Client: The target is an ArnR1-like winged helix-turn-helix domain-containing protein from a Deltaproteobacteria bacterium.

Target sequence: MGTDIHAARRGLLKFIAKQGGSIPMRELHTHSLVFYQAGHQAFSQIMEGLVADALVAFDEGVFLLTDKGRAALDREEGEER

Starting minibinder: DFDGDVTDEDILKAVRAYRREPGIKLSEVIDLFRKHLGDDPKKRKRFRKALRKAEKRASKKDLKIVKKLIKAFQ

Predicted starting complex, target first:
């Protein structure tokens, strides 16, 4: 099974929320690898996209869920029902 | 989106990915699984069962890593 980039992107965003809205980059990379088989290149591309979309901020090696990112997760949860 | 149980296939995929990703330590993979399982003894028991299934299916290259995971979660 190949990596579903959209599933990985959504899963990584959701995981940051589960960690209280922040997570060190190294820990999120490990999560990406283990649960989505998204290694260095795929992980970097996904996270750059989330930052570019302002859903996540990056500060001194830590990814932070933004208010926009939280709102996007809450909206997606409602639509999945 | 991993709210469910980790299966033997999930473990084998993780082991193969870990083996090919330089710079990630096995201790970090173990810590991640520990966080995922939390304090739920039923989840931990099912994870140990999945590890034993993964051990039976593991390739020669992956078997040493799977055995280290089994030891970490005894």
């Amino acid at each position: 099974m190949g990596t579903d980039i959209h599933a990985a992107r959504r899963g990584l965003l959701k995981f940051i929320a589960k960690q209280g809205g922040s997570i060190p980059m190294r820990e999120l990379h490990t999560h990406s690898l283990v649960f989505y088989q998204a290694g260095h290149q795929a992980f970097s591309q996904i996270m750059e996209g989330l930052v570019a979309d302002a859903l996540v901020a990056f500060d001194e090696g830590v990814f932070l869920l933004t208010d926009k990112g939280r709102a996007a997760l809450d909206r997606e949860e409602g639509e999945e029902r | 989106d991993f709210d469910g149980d980790v299966t033997d296939e999930d473990i084998l995929k993780a082991v193969r990915a870990y083996r090919r990703e330089p710079g990630i330590k096995l201790s970090e993979v173990i810590d991640l699984f520990r966080k995922h399982l939390g304090d739920d003894p039923k989840k931990r028991k099912r994870f140990r069962k999945a590890l034993r299934k993964a051990e039976k299916r593991a390739s020669k290259k992956d078997l040493k890593i799977v055995k280290k995971l089994i030891k970490a979660f005894q």

Consultant: All the structures and outcomes here are computed, and none is measured by experiment.

Client: The binder's F2, in its opening loop, rests against target F35. Is predicted binding enhanced by the F2I variant?

Consultant: No, it is essentially unaltered, so the starting design stays. I2 still meets target F35, suggesting that an aromatic ring is dispensable here. Elsewhere, binder E21 gains target G39, while binder D1 loses its salt bridge and backbone hydrogen bond.

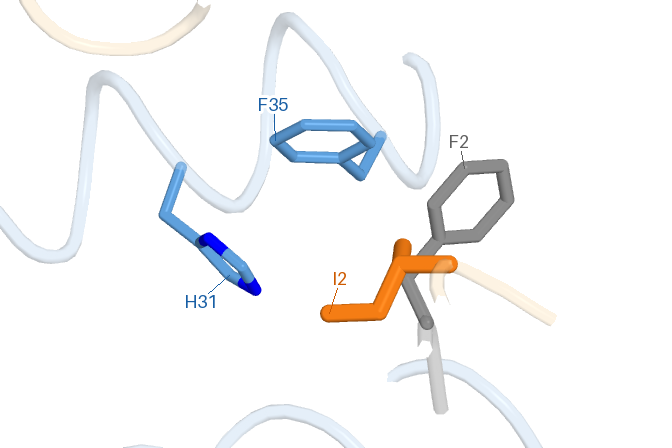
F2I beside target H31 and F35, with the old side chain gray, the new one orange and target residues blue. Throughout, dashed lines are the polar contacts of just the one model drawn; the discussion ignores those that don't recur across predictions.

Client: K13, in the binder's first helix, lies against target Q37. Can you tell me whether K13R improves or worsens predicted binding?

Consultant: It worsens it greatly, and the binder can no longer be placed reliably. Arginine keeps the charge, so lysine's slimmer, flexible shape may be what matters.

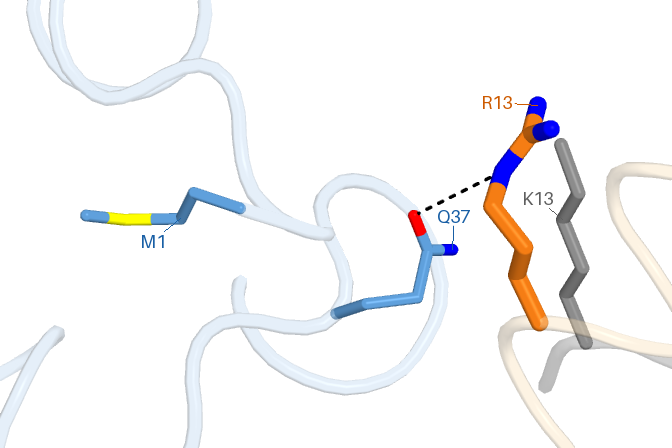
K13R with target M1 and Q37.

Client: Binder D1 forms a salt bridge with target K14 and a backbone hydrogen bond to target Y36. Would D1Y be considered affinity-maturing in the model?

Consultant: No, it erodes predicted affinity. Y1 keeps the hydrogen bond, adds a backbone one with target G11 and lies along target K14 and K18. But a neutral ring cannot form the salt bridge, and binder D3 loses its own with K18. This basic patch may prefer acidic partners.

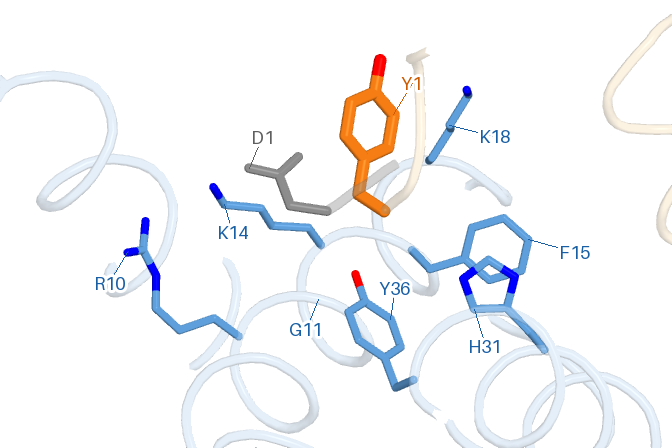
D1Y with target residues including G11, K14, K18 and Y36.

Client: H36, in the binder's second helix, touches target F35. Does H36I enhance modelled binding?

Consultant: No, it diminishes it. I36 still reaches F35, but binder F2 leaves that residue for target F15 and K18, and binder D1 loses its salt bridge and hydrogen bond. A flat ring may suit F35 better than a branched side chain does.

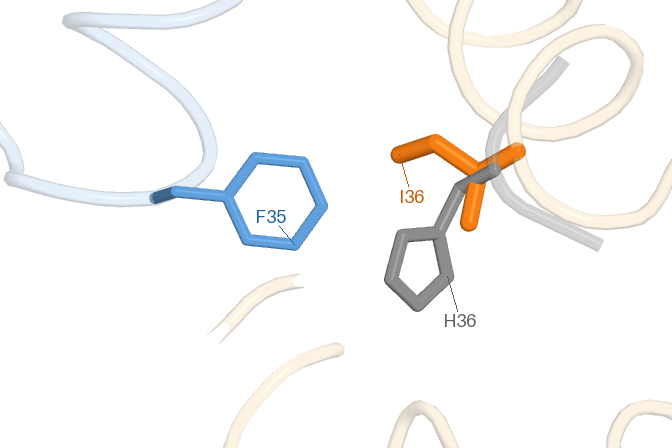
H36I with target F35.

Client: A14, in the binder's first helix, sits against target V34. Is A14I expected to improve or worsen binding?

Consultant: To worsen it severely, leaving no trustworthy model of the complex. Alanine's methyl group probably fills the available space, so isoleucine would hold the helices apart.

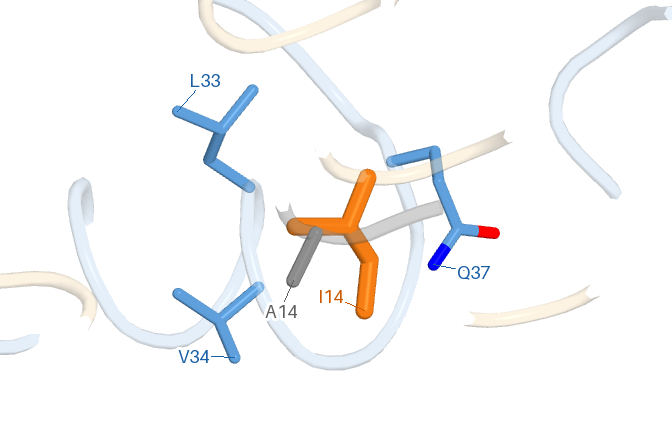
A14I with target L33, V34 and Q37.

Client: At that same contact with target V34, would A14F count as affinity-maturing?

Consultant: No, predicted affinity erodes sharply, and again the binder finds no convincing position. A flat ring does no better than a branched chain, which points to size as the problem.

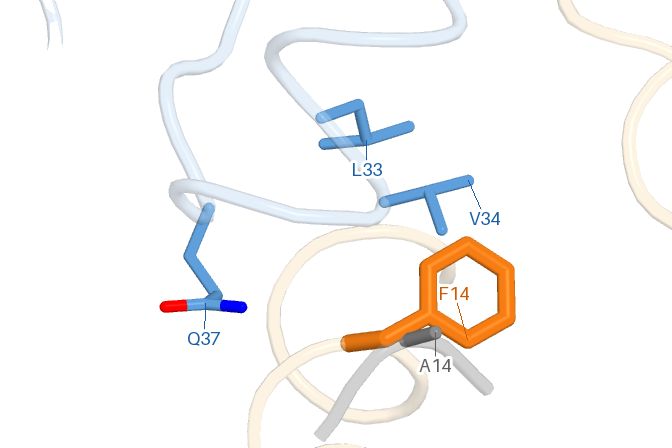
A14F with target L33, V34 and Q37.

Client: K35, in the binder's second helix, makes a salt bridge with target E27. Is computed binding enhanced by K35S?

Consultant: No, it is diminished. S35 has no lasting contact with the target. Serine is short and uncharged, so losing the ion pair is the likely cost.

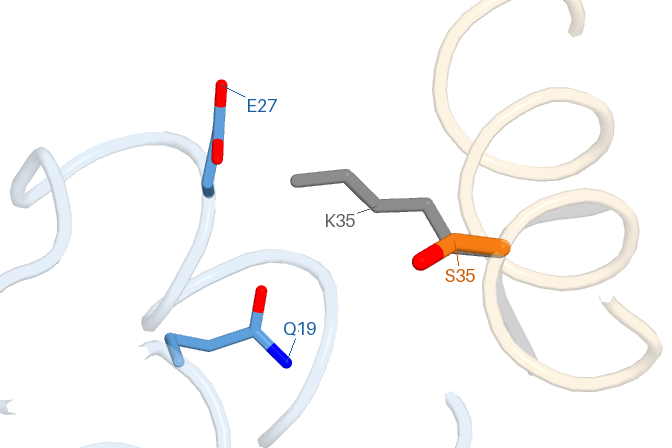
K35S with target Q19 and E27.

Client: E21, in the loop after the binder's first helix, touches target L33 and hydrogen bonds to the backbone of target H40. Can you tell me whether E21Y improves or worsens binding?

Consultant: It is predicted to worsen it greatly, with no dependable bound arrangement. Glutamate's carboxylate can accept a hydrogen bond from a backbone amide, and tyrosine probably cannot reproduce that geometry.

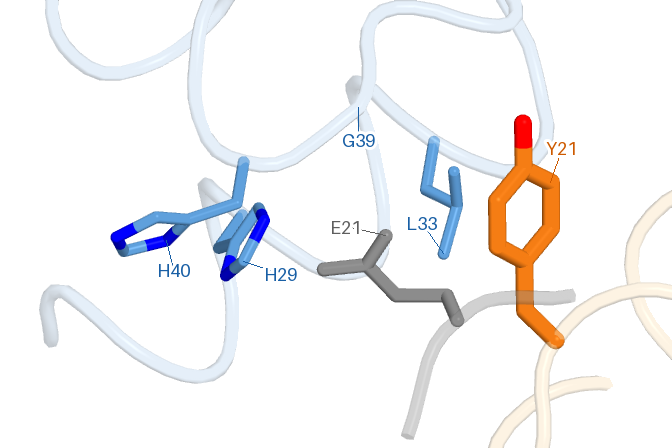
E21Y with target H29, L33, G39 and H40.

Client: Would E21A, a small residue at that same site by target L33 and H40, mature affinity?

Consultant: No, it erodes predicted affinity heavily, and the placement is again uncertain. Bulk alone therefore cannot explain the tyrosine result. Both replacements remove the carboxylate, which seems to act as an anchor.

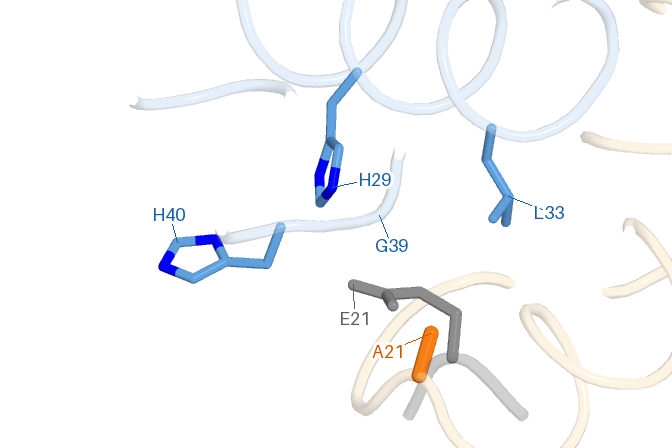
E21A with target H29, L33, G39 and H40.

Client: A17, in the binder's first helix, nestles against target L33 and Q37. Does the A17E variant enhance predicted binding?

Consultant: No, it diminishes it. E17 keeps both neighbors, but binder I24 loses target H29, binder E28 stops leaning on target R26, and the salt bridge from binder K35 to target E27 goes. A longer, charged residue beside a leucine may nudge the whole binder out of place.

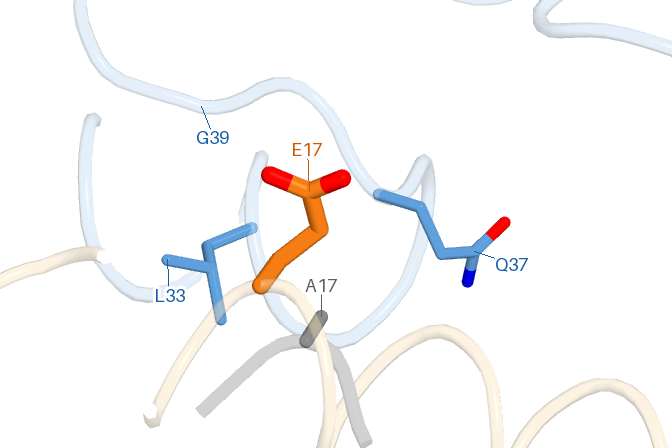
A17E with target L33, Q37 and G39.

Client: Y18, also in the binder's first helix, only grazes target L33. Does Y18F improve or worsen modelled binding?

Consultant: It improves it, and this becomes the best design so far. F18 remains at the fringe of L33, while binder E21 gains contact with target G39 and H40. Dropping the hydroxyl may let the nearby loop settle closer. The gain comes even though binder D1 loses its salt bridge to target K14 and its hydrogen bond to target Y36, so that salt bridge looks expendable.

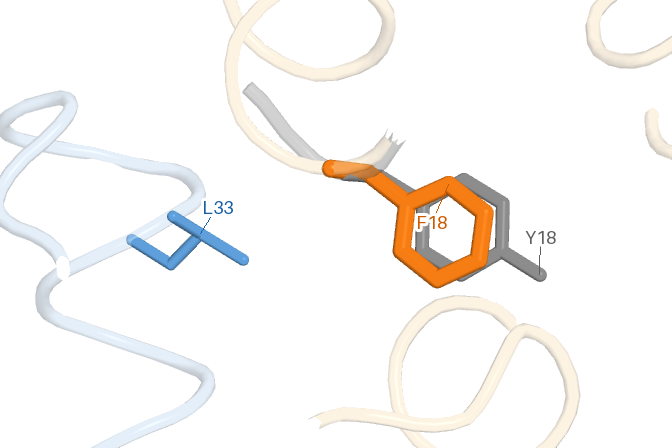
Y18F with target L33.

Client: With Y18F carried forward, would K13H, at the binder's contact with target Q37, be affinity-maturing?

Consultant: No, predicted affinity falls steeply, and no reliable complex emerges. Histidine is shorter and mostly neutral, whereas arginine is longer and charged. Since both fare so badly, lysine's particular reach and flexibility seem important, though its contact with Q37 hardly explains a loss this large.

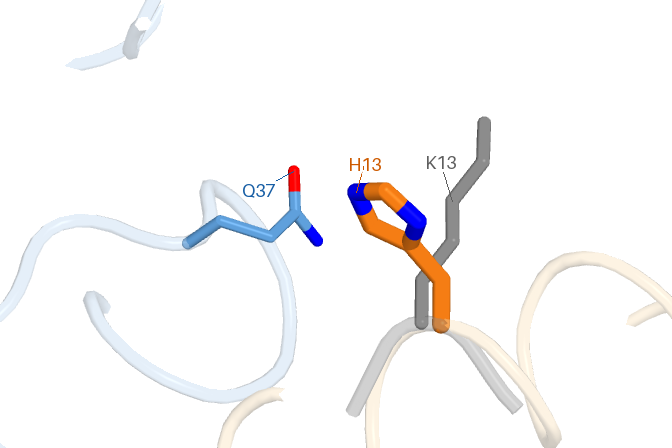
K13H with target Q37.

Client: Binder E21 now touches target L33, G39 and H40, and keeps its bond to the H40 backbone. Is binding enhanced by E21T?

Consultant: No, it is predicted to be greatly diminished, with the binder's position left unresolved. Threonine can hydrogen bond, but it is uncharged and probably too short to stand in for glutamate.

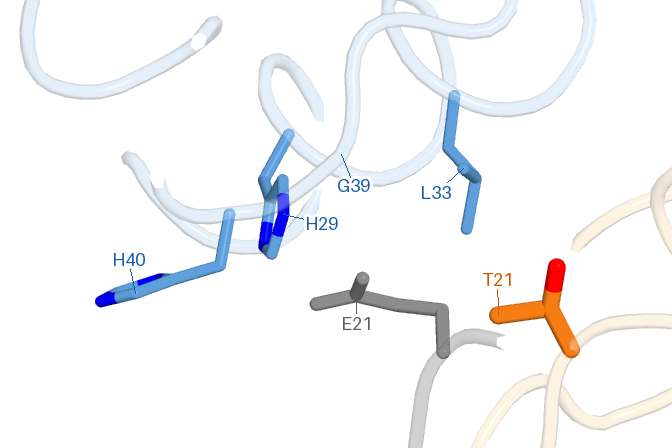
E21T with target H29, L33, G39 and H40.

Client: V29, in the binder's second helix, presses against target V34. Can you tell me whether V29P improves or worsens predicted binding?

Consultant: It worsens it. P29 keeps V34 and adds target T30, but binder I24 comes away from target T30 and L33. Proline constrains the backbone and has no amide hydrogen, so it may distort the helix and shift the preceding loop.

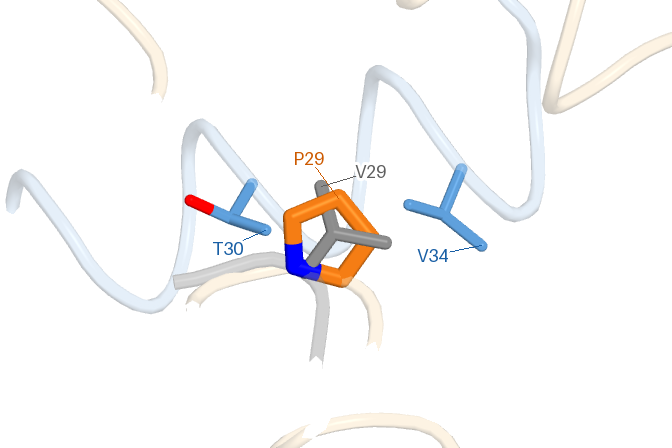
V29P with target T30 and V34.

Client: D10, in the binder's first helix, has no consistent contact with the target. Would D10L be considered affinity-maturing?

Consultant: Yes, it matures predicted affinity and joins Y18F in the best design so far. L10 reaches target F35, with no contacts lost elsewhere. Aspartate offers little to an aromatic ring, whereas leucine can cover it, probably extending the hydrophobic center of the interface.

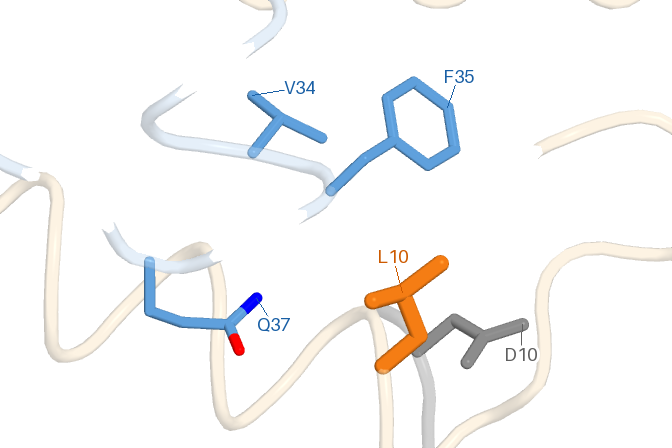
D10L with target V34, F35 and Q37.

Client: In this Y18F/D10L design, binder F2 still rests on target F35. Is computed binding enhanced by F2D?

Consultant: No, it is essentially unaltered, and the replacement is not kept. D2 makes no steady contact, and binder D3 loses its salt bridge with target K18. Together with F2I, this suggests that position 2 contributes little, perhaps because other binder residues already cover F35.

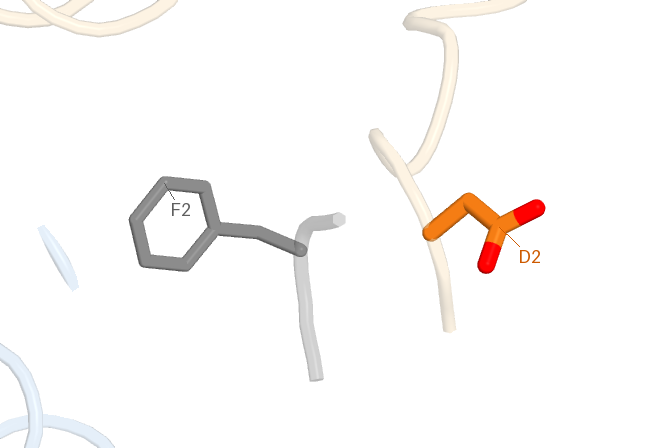
F2D, with the old binder laid onto the new pose and no target residue close enough to be drawn.

Client: Binder F18 makes only glancing contact with target L33. Is F18I expected to improve or worsen binding?

Consultant: To worsen it. I18 brushes target L33 and V34, and binder E21 gains target H29, but binder I24 loses target H29 and T30. Position 18 may act indirectly, with an aromatic ring supporting the loop that carries I24.

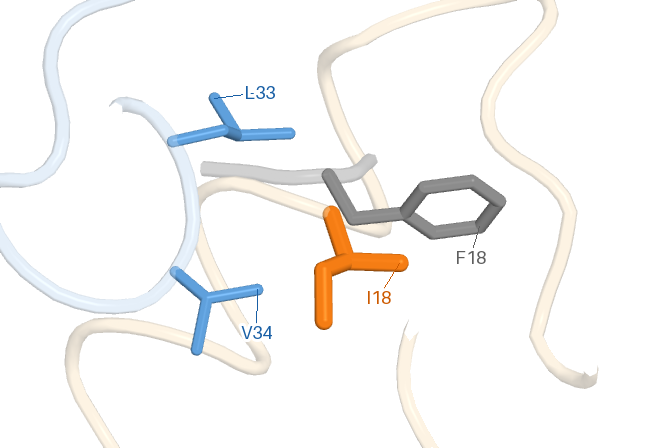
F18I with target L33 and V34.

Client: L32, in the binder's second helix, spreads across target T30, H31, V34 and F35. Would L32T mature affinity in the model?

Consultant: Yes, it matures predicted affinity, making Y18F/D10L/L32T the best design so far. T32 keeps V34 and F35 but gives up T30 and H31, and binder D1 gains a backbone hydrogen bond with target G11. A smaller residue may let the helix seat more comfortably, though the contacts alone do not explain the gain.

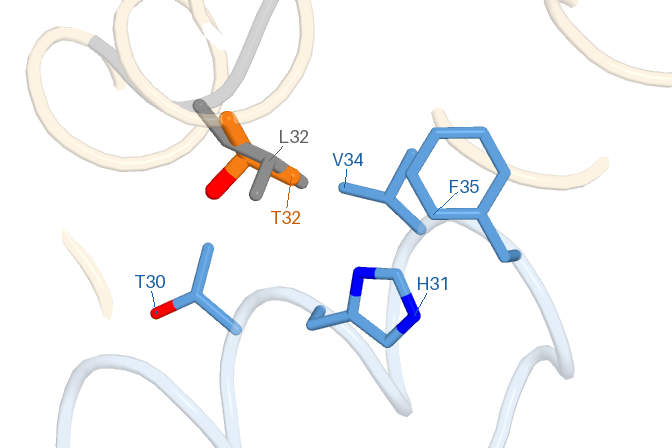
L32T with target T30, H31, V34 and F35.

Client: In that design, binder A14 still sits against target V34. Is predicted binding enhanced by A14V?

Consultant: No, it is diminished. V14 keeps the V34 contact, but binder L10 loses target F35. Even this modest enlargement seems to lift the helix. The loss is milder than with isoleucine or phenylalanine, consistent with a tight space, although those replacements are made in the starting design.

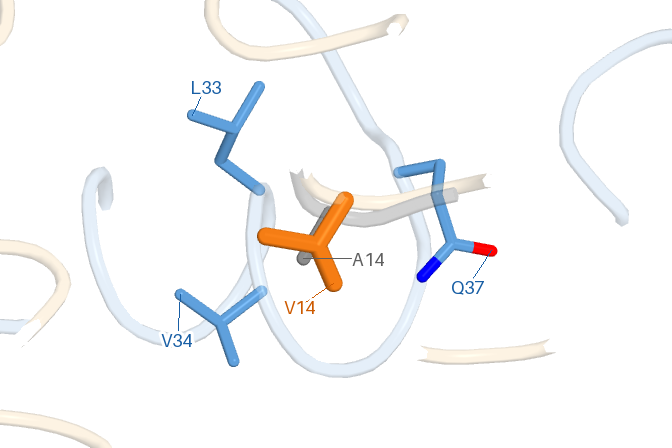
A14V with target L33, V34 and Q37.

Client: Which design comes out best overall?

Consultant: The one carrying D10L/Y18F/L32T. It is predicted to bind far better than the starting design, and its interface is modelled with confidence.

Final sequence: DFDGDVTDELILKAVRAFRREPGIKLSEVIDTFRKHLGDDPKKRKRFRKALRKAEKRASKKDLKIVKKLIKAFQ

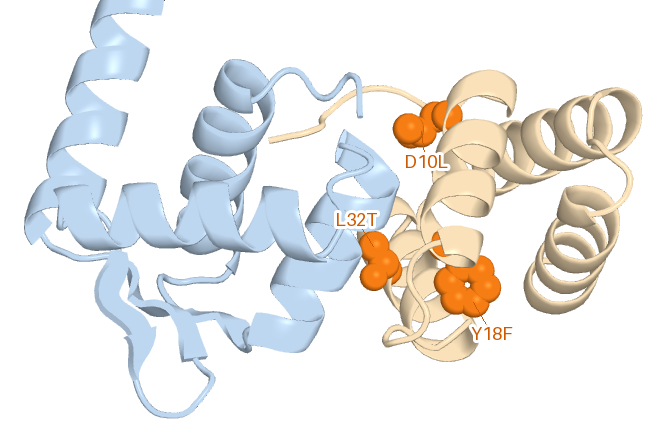
The whole final complex, with the target pale blue, the binder pale orange and the side chains that differ from the start as orange spheres.

Client: What does this target want from a binder?

Consultant: The predictions favor close, uncrowded coverage of the hydrophobic patch formed by target L33, V34 and F35. On the binder, that means alanine at 14 and 17, leucine at 10, valine at 29, a compact threonine at 32 and histidine over isoleucine at 36. Phenylalanine is preferred at 18, and several weaker variants pull binder I24 away from target H29, T30 or L33.

Around that patch, they favor specific polar residues on the binder: E21 for the backbone of target H40, K13 beside target Q37, and K35 opposite target E27. Binder E28 pairs with target R26, though no variant tests it. Aspartate does better than tyrosine at binder position 1, while position 2 is tolerant.

Above all, the predictions argue against replacing binder K13 or E21, or enlarging A14. They also disfavor glutamate at 17, proline at 29 and serine at 35. On this surface, fit appears to matter more than how much a side chain touches.